The target is an ArnR1-like winged helix-turn-helix domain-containing protein from the TACK group.

Target sequence: MVDAMERRTRYDIYSDILETILRKGVSGITRISYGANLPVDRAKRAVAFLAERCLVKEEEYGGTRGYRLTARGGEFLQALKTVKKYLDSGLEE

Starting nanobody, numbered sequentially along the chain: DVQLQASGGGSVQAGGSLRLSCVASQNIRSFHFMGWYRQVPGSQRERVALIIGDIALYAGSVEGRFTISRDNAKNSIYLQMNNLKPEDSAVYYCRALGDRSYWGQGTQVTVSS

Predicted complex (target, then binder):
């Protein structure tokens, strides 16, 4: 049964992925899945979204695929951190 | 003071399309983000779509059907809503985060089956 506890927003998921790559360096899907606490399928879709927008870049690293944070990805991570309190707090009049 | 004017709501049959517009009284490049929210009477306002810089993010229930866009020259954002469903019926509000949060007046969207 699904608990009524808060699920992460899509913005939280992207932030967690980008933070994982920033902290750990070039990361494959398994490391991203573990670091962002996501099932592999969801991690793949989220990484595809980020790569499509040049926020991460695929790199071959020792015969395996990994992803590194781009400069644009770093800027986006900072933007998410800046606005996160307003998105979570539900700033209303 | 910032003013946001939302428009484009109306009645449409399921499967139809509508395009919402939100015009700001100042340069929208100065906002940290803009977005669209919706509210059904008796429920909390929910985030539908958000644009931060040039990155669009969507609620799962509308992804693939709705597209947020911005036109900096017209100080406007838009929400193209395709393949509308009865559960999309709500009052839609635009939001901009500047020095504080600004909200437009709502525009009603009604989708009949």

All structures and binding outcomes here are computed predictions, and none has been measured.

## Positions 52, 54, 56 and 58

The first mutant changes the binder's CDR2: I to W at position 52, D to E at 54, A to W at 56 and Y to Q at 58. On the target, D54 forms a salt bridge with R72, while I52 grazes A79, L80 and V83, A56 grazes F49, and Y58 grazes R10. Does the mutant gain or lose affinity?

It loses a great deal of predicted affinity, and no reliable complex emerges. The bulky tryptophans may not fit, but no replacement can be blamed individually.

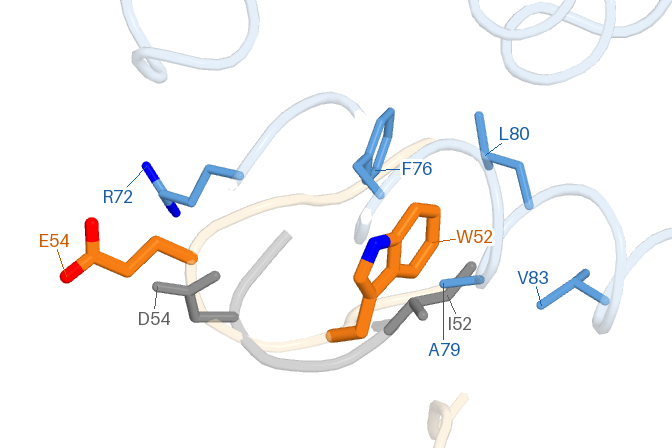
I to W at position 52 and D to E at 54 near target R72, F76 and V83, with old side chains gray, new ones orange and target residues blue. Here and below, any dashes link polar atoms that lie close in one sampled model; the text follows the consensus of the predictions, so the two can differ.

## Positions 50, 54, 58 and 95

Binder L50 rests against target Y11 and L87, D54 pairs with target R72, and Y58 and R95 make only glancing contacts. Are L to E at position 50, D to Y at 54, Y to A at 58 and R to V at 95 harmful or helpful together?

Very harmful, the prediction suggests, with no dependable pose. Placing charge against a hydrophobic patch or removing the salt bridge could each contribute.

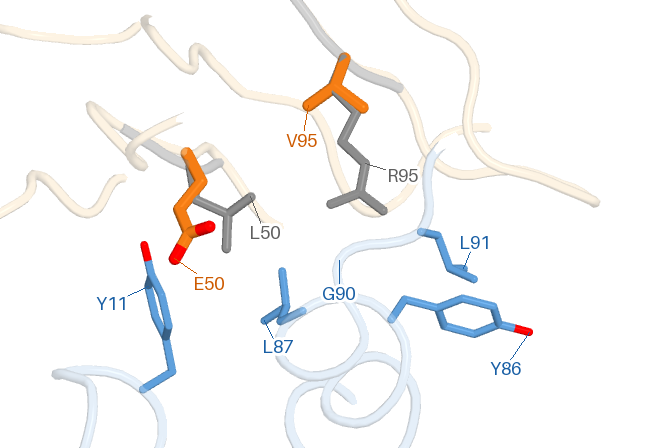
L to E at position 50 and R to V at 95, overlaid on the parent pose near target Y11, Y86 and L87.

## Position 52

Binder I52 lightly touches target A79, L80 and V83. Does I to D at position 52 disrupt association?

Yes, predicted association is severely disrupted, leaving no credible pose. Aspartate probably pays to shed its water beside nonpolar residues that offer no compensating charge.

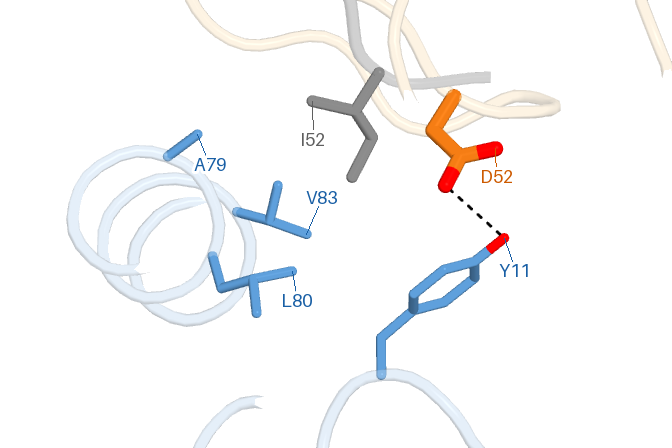
I to D at position 52 near target Y11, A79, L80 and V83.

## Position 50

L to G at position 50 removes the binder side chain lying against target Y11 and L87. Should we expect the mutant to keep, gain or lose binding?

It is predicted to gain binding, and becomes the parent sequence. G50 only brushes Y11, but binder F33 and I52 now pack against that tyrosine, and I52 also reaches target F76. Removing leucine may let its neighbors settle closer.

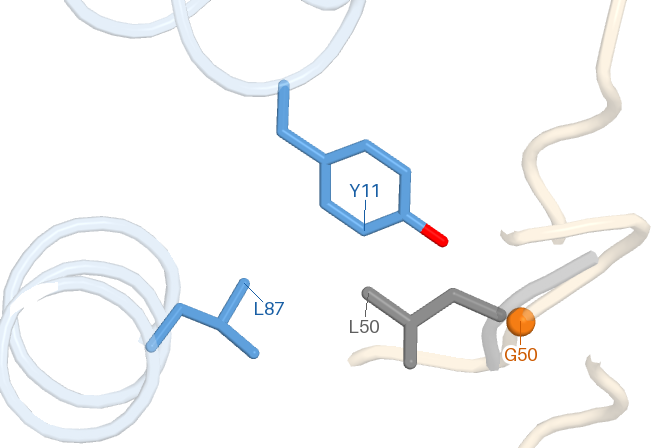
L to G at position 50 beside target Y11 and L87.

## Position 53

Binder G53 has no consistent contact with the target. Could you say whether G to M at position 53 improves affinity?

Yes, modelled affinity improves, and the replacement is kept. M53 lies against target E75 and F76 and makes a backbone hydrogen bond with R72. Its flexible side chain probably covers unused helix surface, outweighing binder I52's lost contact with target A79.

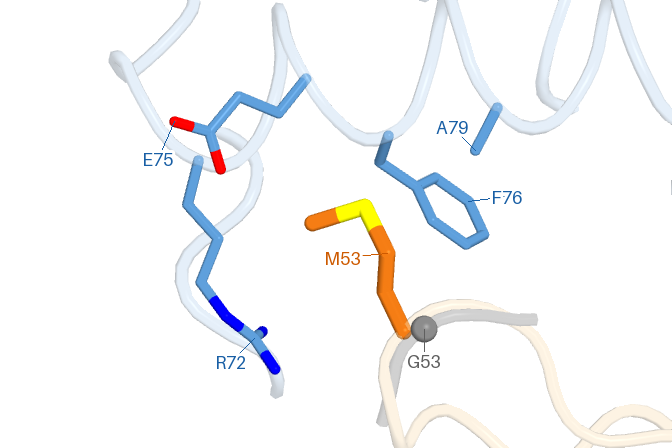
G to M at position 53 near target R72, E75, F76 and A79.

## Positions 32, 52, 53 and 57

This mutant combines H to I at position 32, I to V at 52, M to K at 53 and L to F at 57. On the target, H32 skims V83, I52 contacts Y11, F76 and V83, M53 engages R72, E75 and F76, and L57 meets Y11, Y14 and F49. Does binding get worse or better?

Much worse, by prediction. Although I32 gains target A79, T82 and V83, V52 loses V83, K53 loses the R72 bond, and F57 trades F49 for F76. Disturbed CDR2 packing may be responsible, though no replacement is isolated.

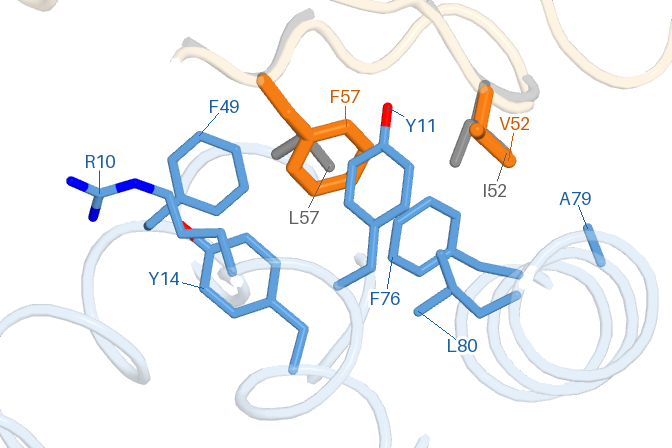
L to F at position 57 and I to V at 52 near target Y11, Y14, F49 and F76.

## Positions 56, 57, 59 and 98

Binder L57 packs against target Y11, Y14 and F49, A56 and A59 scarcely touch the target, and G98 makes no lasting contact. Is affinity gained or lost with A to G at position 56, L to N at 57, A to Y at 59 and G to S at 98?

Computed affinity is gained, and all four enter the parent sequence. N57 hydrogen-bonds to target T9 and the backbone of R10 and Y11, while Y59 leans on T9. Binder I52 and I55 gain backbone hydrogen bonds with Y11; G56 and S98 touch little or nothing. The polar network plausibly explains the gain, but the replacements share the credit.

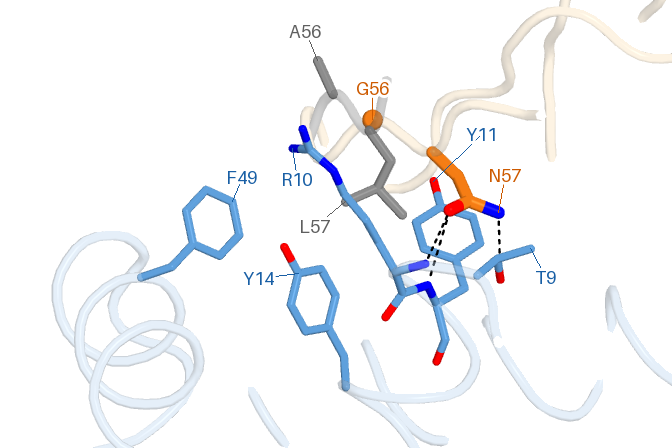
L to N at position 57 and A to G at 56 near target T9, R10 and Y11.

## Position 52

Binder I52 now hydrogen-bonds through its backbone to target Y11 and packs against Y11, F76 and V83. Is I to M at position 52 harmful or helpful?

Strongly harmful in the model. M52 keeps that bond and reaches A79 and L80, but leaves V83, and binder N57 loses its bonds to target T9 and Y11. Isoleucine's particular shape seems to hold the loop in register.

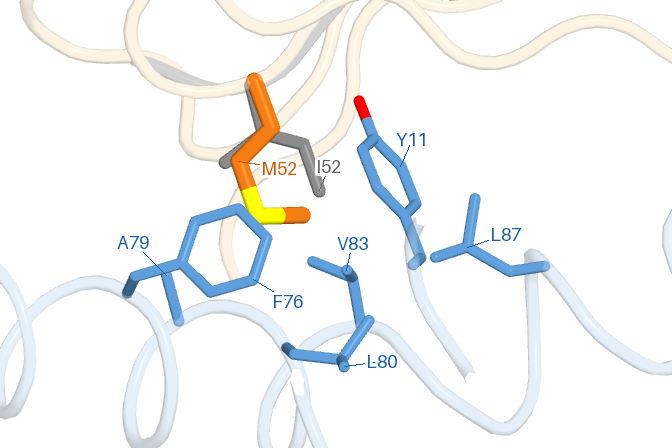
I to M at position 52 among target Y11, F76, A79, L80 and V83.

## Position 57

Binder N57 hydrogen-bonds to target T9, R10 and Y11. Does N to F at position 57 disrupt association?

Yes, the predicted disruption is large. F57 packs against target R10, Y11, Y14 and F76, but its ring cannot replace the amide's hydrogen bonds, and binder I52 and I55 lose theirs to Y11 too. Added hydrophobic contact evidently does not compensate.

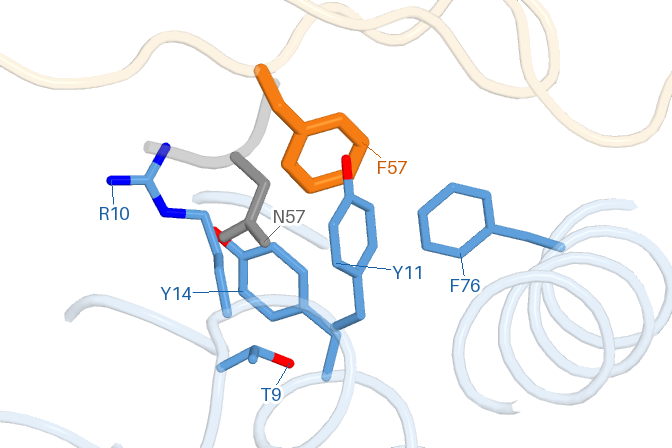
N to F at position 57 near target T9, R10, Y11, Y14 and F76.

## Position 33

In CDR1, binder F33 sits against target V83 and L87. With F to L at position 33, is binding kept, gained or lost?

It is expected to stay about the same, and the parent sequence retains F33. L33 holds V83 but misses L87, while binder I55 picks up target Y11. A smaller hydrophobic residue seems sufficient.

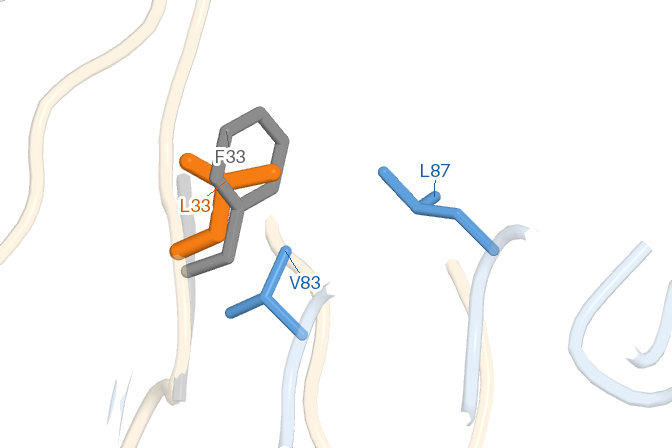
F to L at position 33 beside target V83 and L87.

## Position 55

Binder I55 packs against target Y14, F49, L55 and F76, with a backbone hydrogen bond to Y11. Would I to M at position 55 improve affinity?

No, predicted affinity drops sharply. M55 trades Y14 for R53. Binder D54 pairs with target R72, but M53 loses its bond there, and N57 loses those to target T9 and R10. The longer, unbranched side chain may shift the loop.

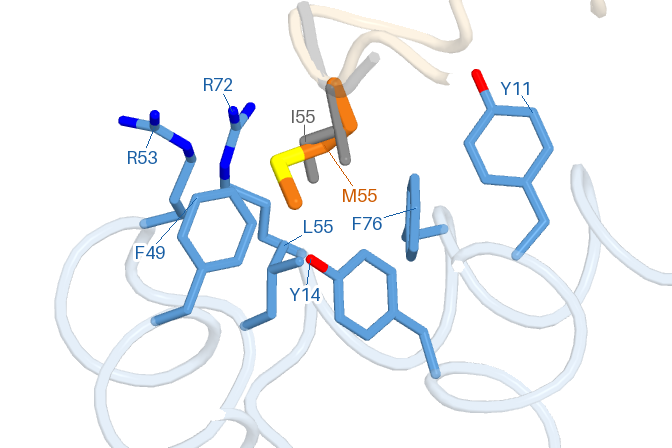
I to M at position 55 among target Y14, F49, R53, L55 and F76.

## Positions 51 and 57

Binder I51 just brushes target Y11, while N57 bonds to target T9, R10 and Y11. Does binding get worse or better with I to P at position 51 and N to Q at 57?

Far worse, according to the model, which finds no convincing pose. Proline may distort the backbone, or glutamine may carry its amide too far; this mutant cannot separate the two.

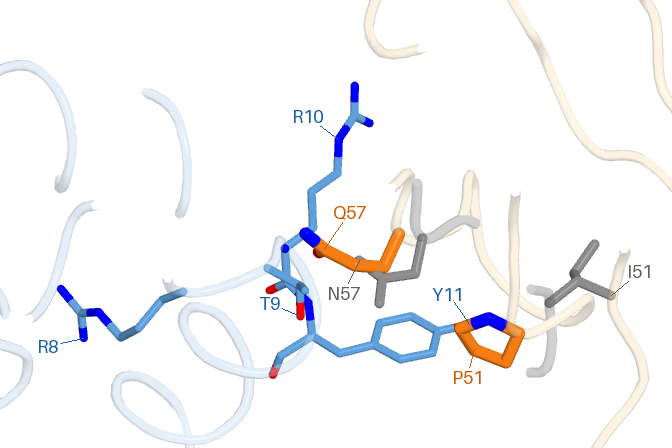
N to Q at position 57 and I to P at 51, overlaid on the parent pose near target T9, R10 and Y11.

## Position 50

Binder G50 makes only slight contact with target Y11. Does G to H at position 50 gain or lose affinity?

Neither; predicted affinity is roughly conserved, and G50 stays. H50 and binder R47 pack against target L87, and binder W103 bonds to the backbone of target E93, but M53 loses its bond to target R72. These changes may cancel, and the earlier gain from glycine seems to involve more than size.

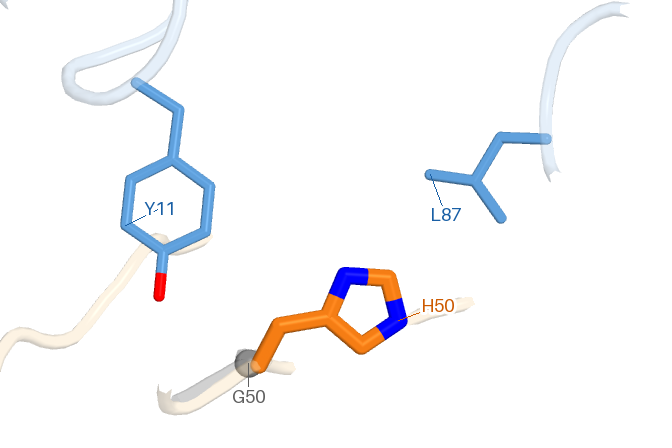
G to H at position 50 beside target Y11 and L87.

## Positions 28 and 32

Binder I28 has no stable target contact, and H32 rests on target T82. Are I to V at position 28 and H to I at 32 harmful or helpful?

Helpful, the prediction indicates, and both join the parent sequence. I32 spans target A79, T82 and V83, and binder I52 adds target L80. V28 still makes no regular contact, so better hydrophobic coverage by I32 is the likelier cause, though it is not tested alone.

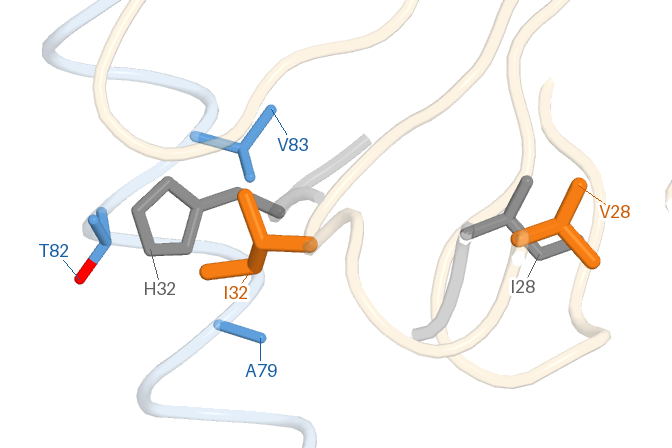
H to I at position 32 and I to V at 28, with target A79, T82 and V83.

## Positions 55 and 100

Binder I55 nestles among target Y14, F49, R53, L55 and F76, and R100 in CDR3 touches target E93. Do I to W at position 55 and R to N at 100 disrupt association?

Yes, drastically in the prediction, with no trustworthy complex. Tryptophan probably overfills the pocket, although losing arginine may also matter.

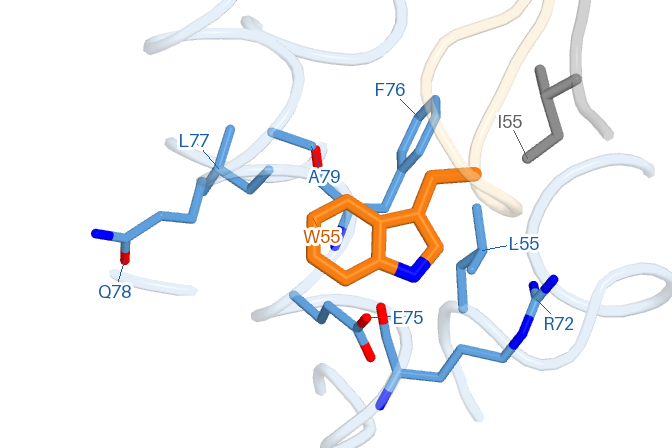
I to W at position 55, overlaid on the parent pose near target L55, R72, E75 and F76.

## Positions 52 and 57

Binder I52 contacts target Y11, F76, L80 and V83, and N57 bonds to target T9, R10 and Y11. Should I to V at position 52 with N to F at 57 keep, gain or lose binding?

It is predicted to lose binding heavily. V52 retains only F76, and F57 packs against target Y11, Y14, F76 and L80 without asparagine's hydrogen bonds. Phenylalanine is already costly alone, so valine's share is uncertain.

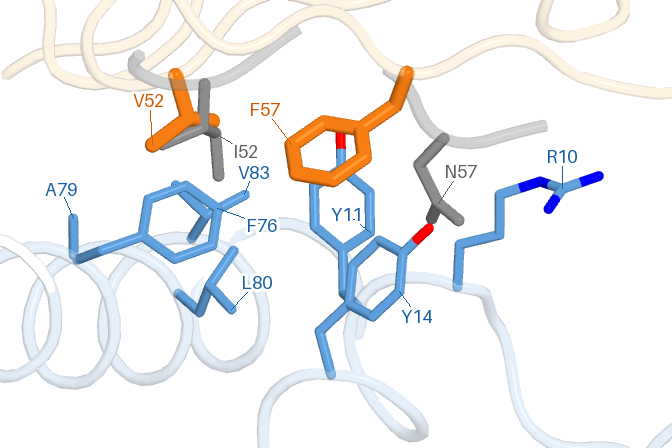
I to V at position 52 and N to F at 57 near target Y11, Y14, F76 and L80.

## What the target favors

The best design carries I to V at position 28, H to I at 32, L to G at 50, G to M at 53, A to G at 56, L to N at 57, A to Y at 59 and G to S at 98. It is predicted to bind far better than the start, with a confidently modelled interface.

Final sequence: DVQLQASGGGSVQAGGSLRLSCVASQNVRSFIFMGWYRQVPGSQRERVAGIIMDIGNYYGSVEGRFTISRDNAKNSIYLQMNNLKPEDSAVYYCRALSDRSYWGQGTQVTVSS

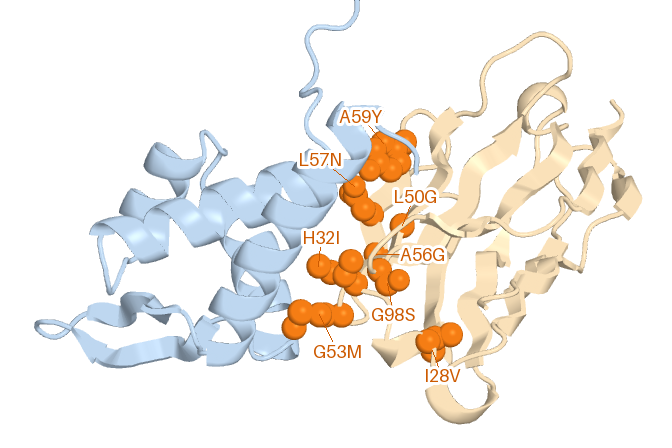
The whole final complex, with the target pale blue, the binder pale orange and side chains that differ from the start as orange spheres.

The predictions favor an interface led by CDR2. They prefer isoleucine at binder position 52, against target Y11, F76, L80 and V83, and at 55, among target Y14, F49, L55 and F76. At 57 they favor asparagine's short amide, bonding to target T9, R10 and Y11. Methionine at 53 and, less certainly, isoleucine at 32 extend coverage along the helix from target R72 to V83.

Binder position 33 accepts phenylalanine or leucine, and 50 does better with glycine or histidine than leucine. Around this core, binder R47, E63 and R95 form modelled salt bridges with target D88, R10 and E92, respectively, though their value is not isolated.

The predictions argue against aspartate at 52, methionine at 52 or 55, and phenylalanine at 57. Tryptophan at 52 or 55 is also suspect, though tried only in combination. Extra packing is a poor predicted trade when it costs the hydrogen bonds around target T9 to Y11.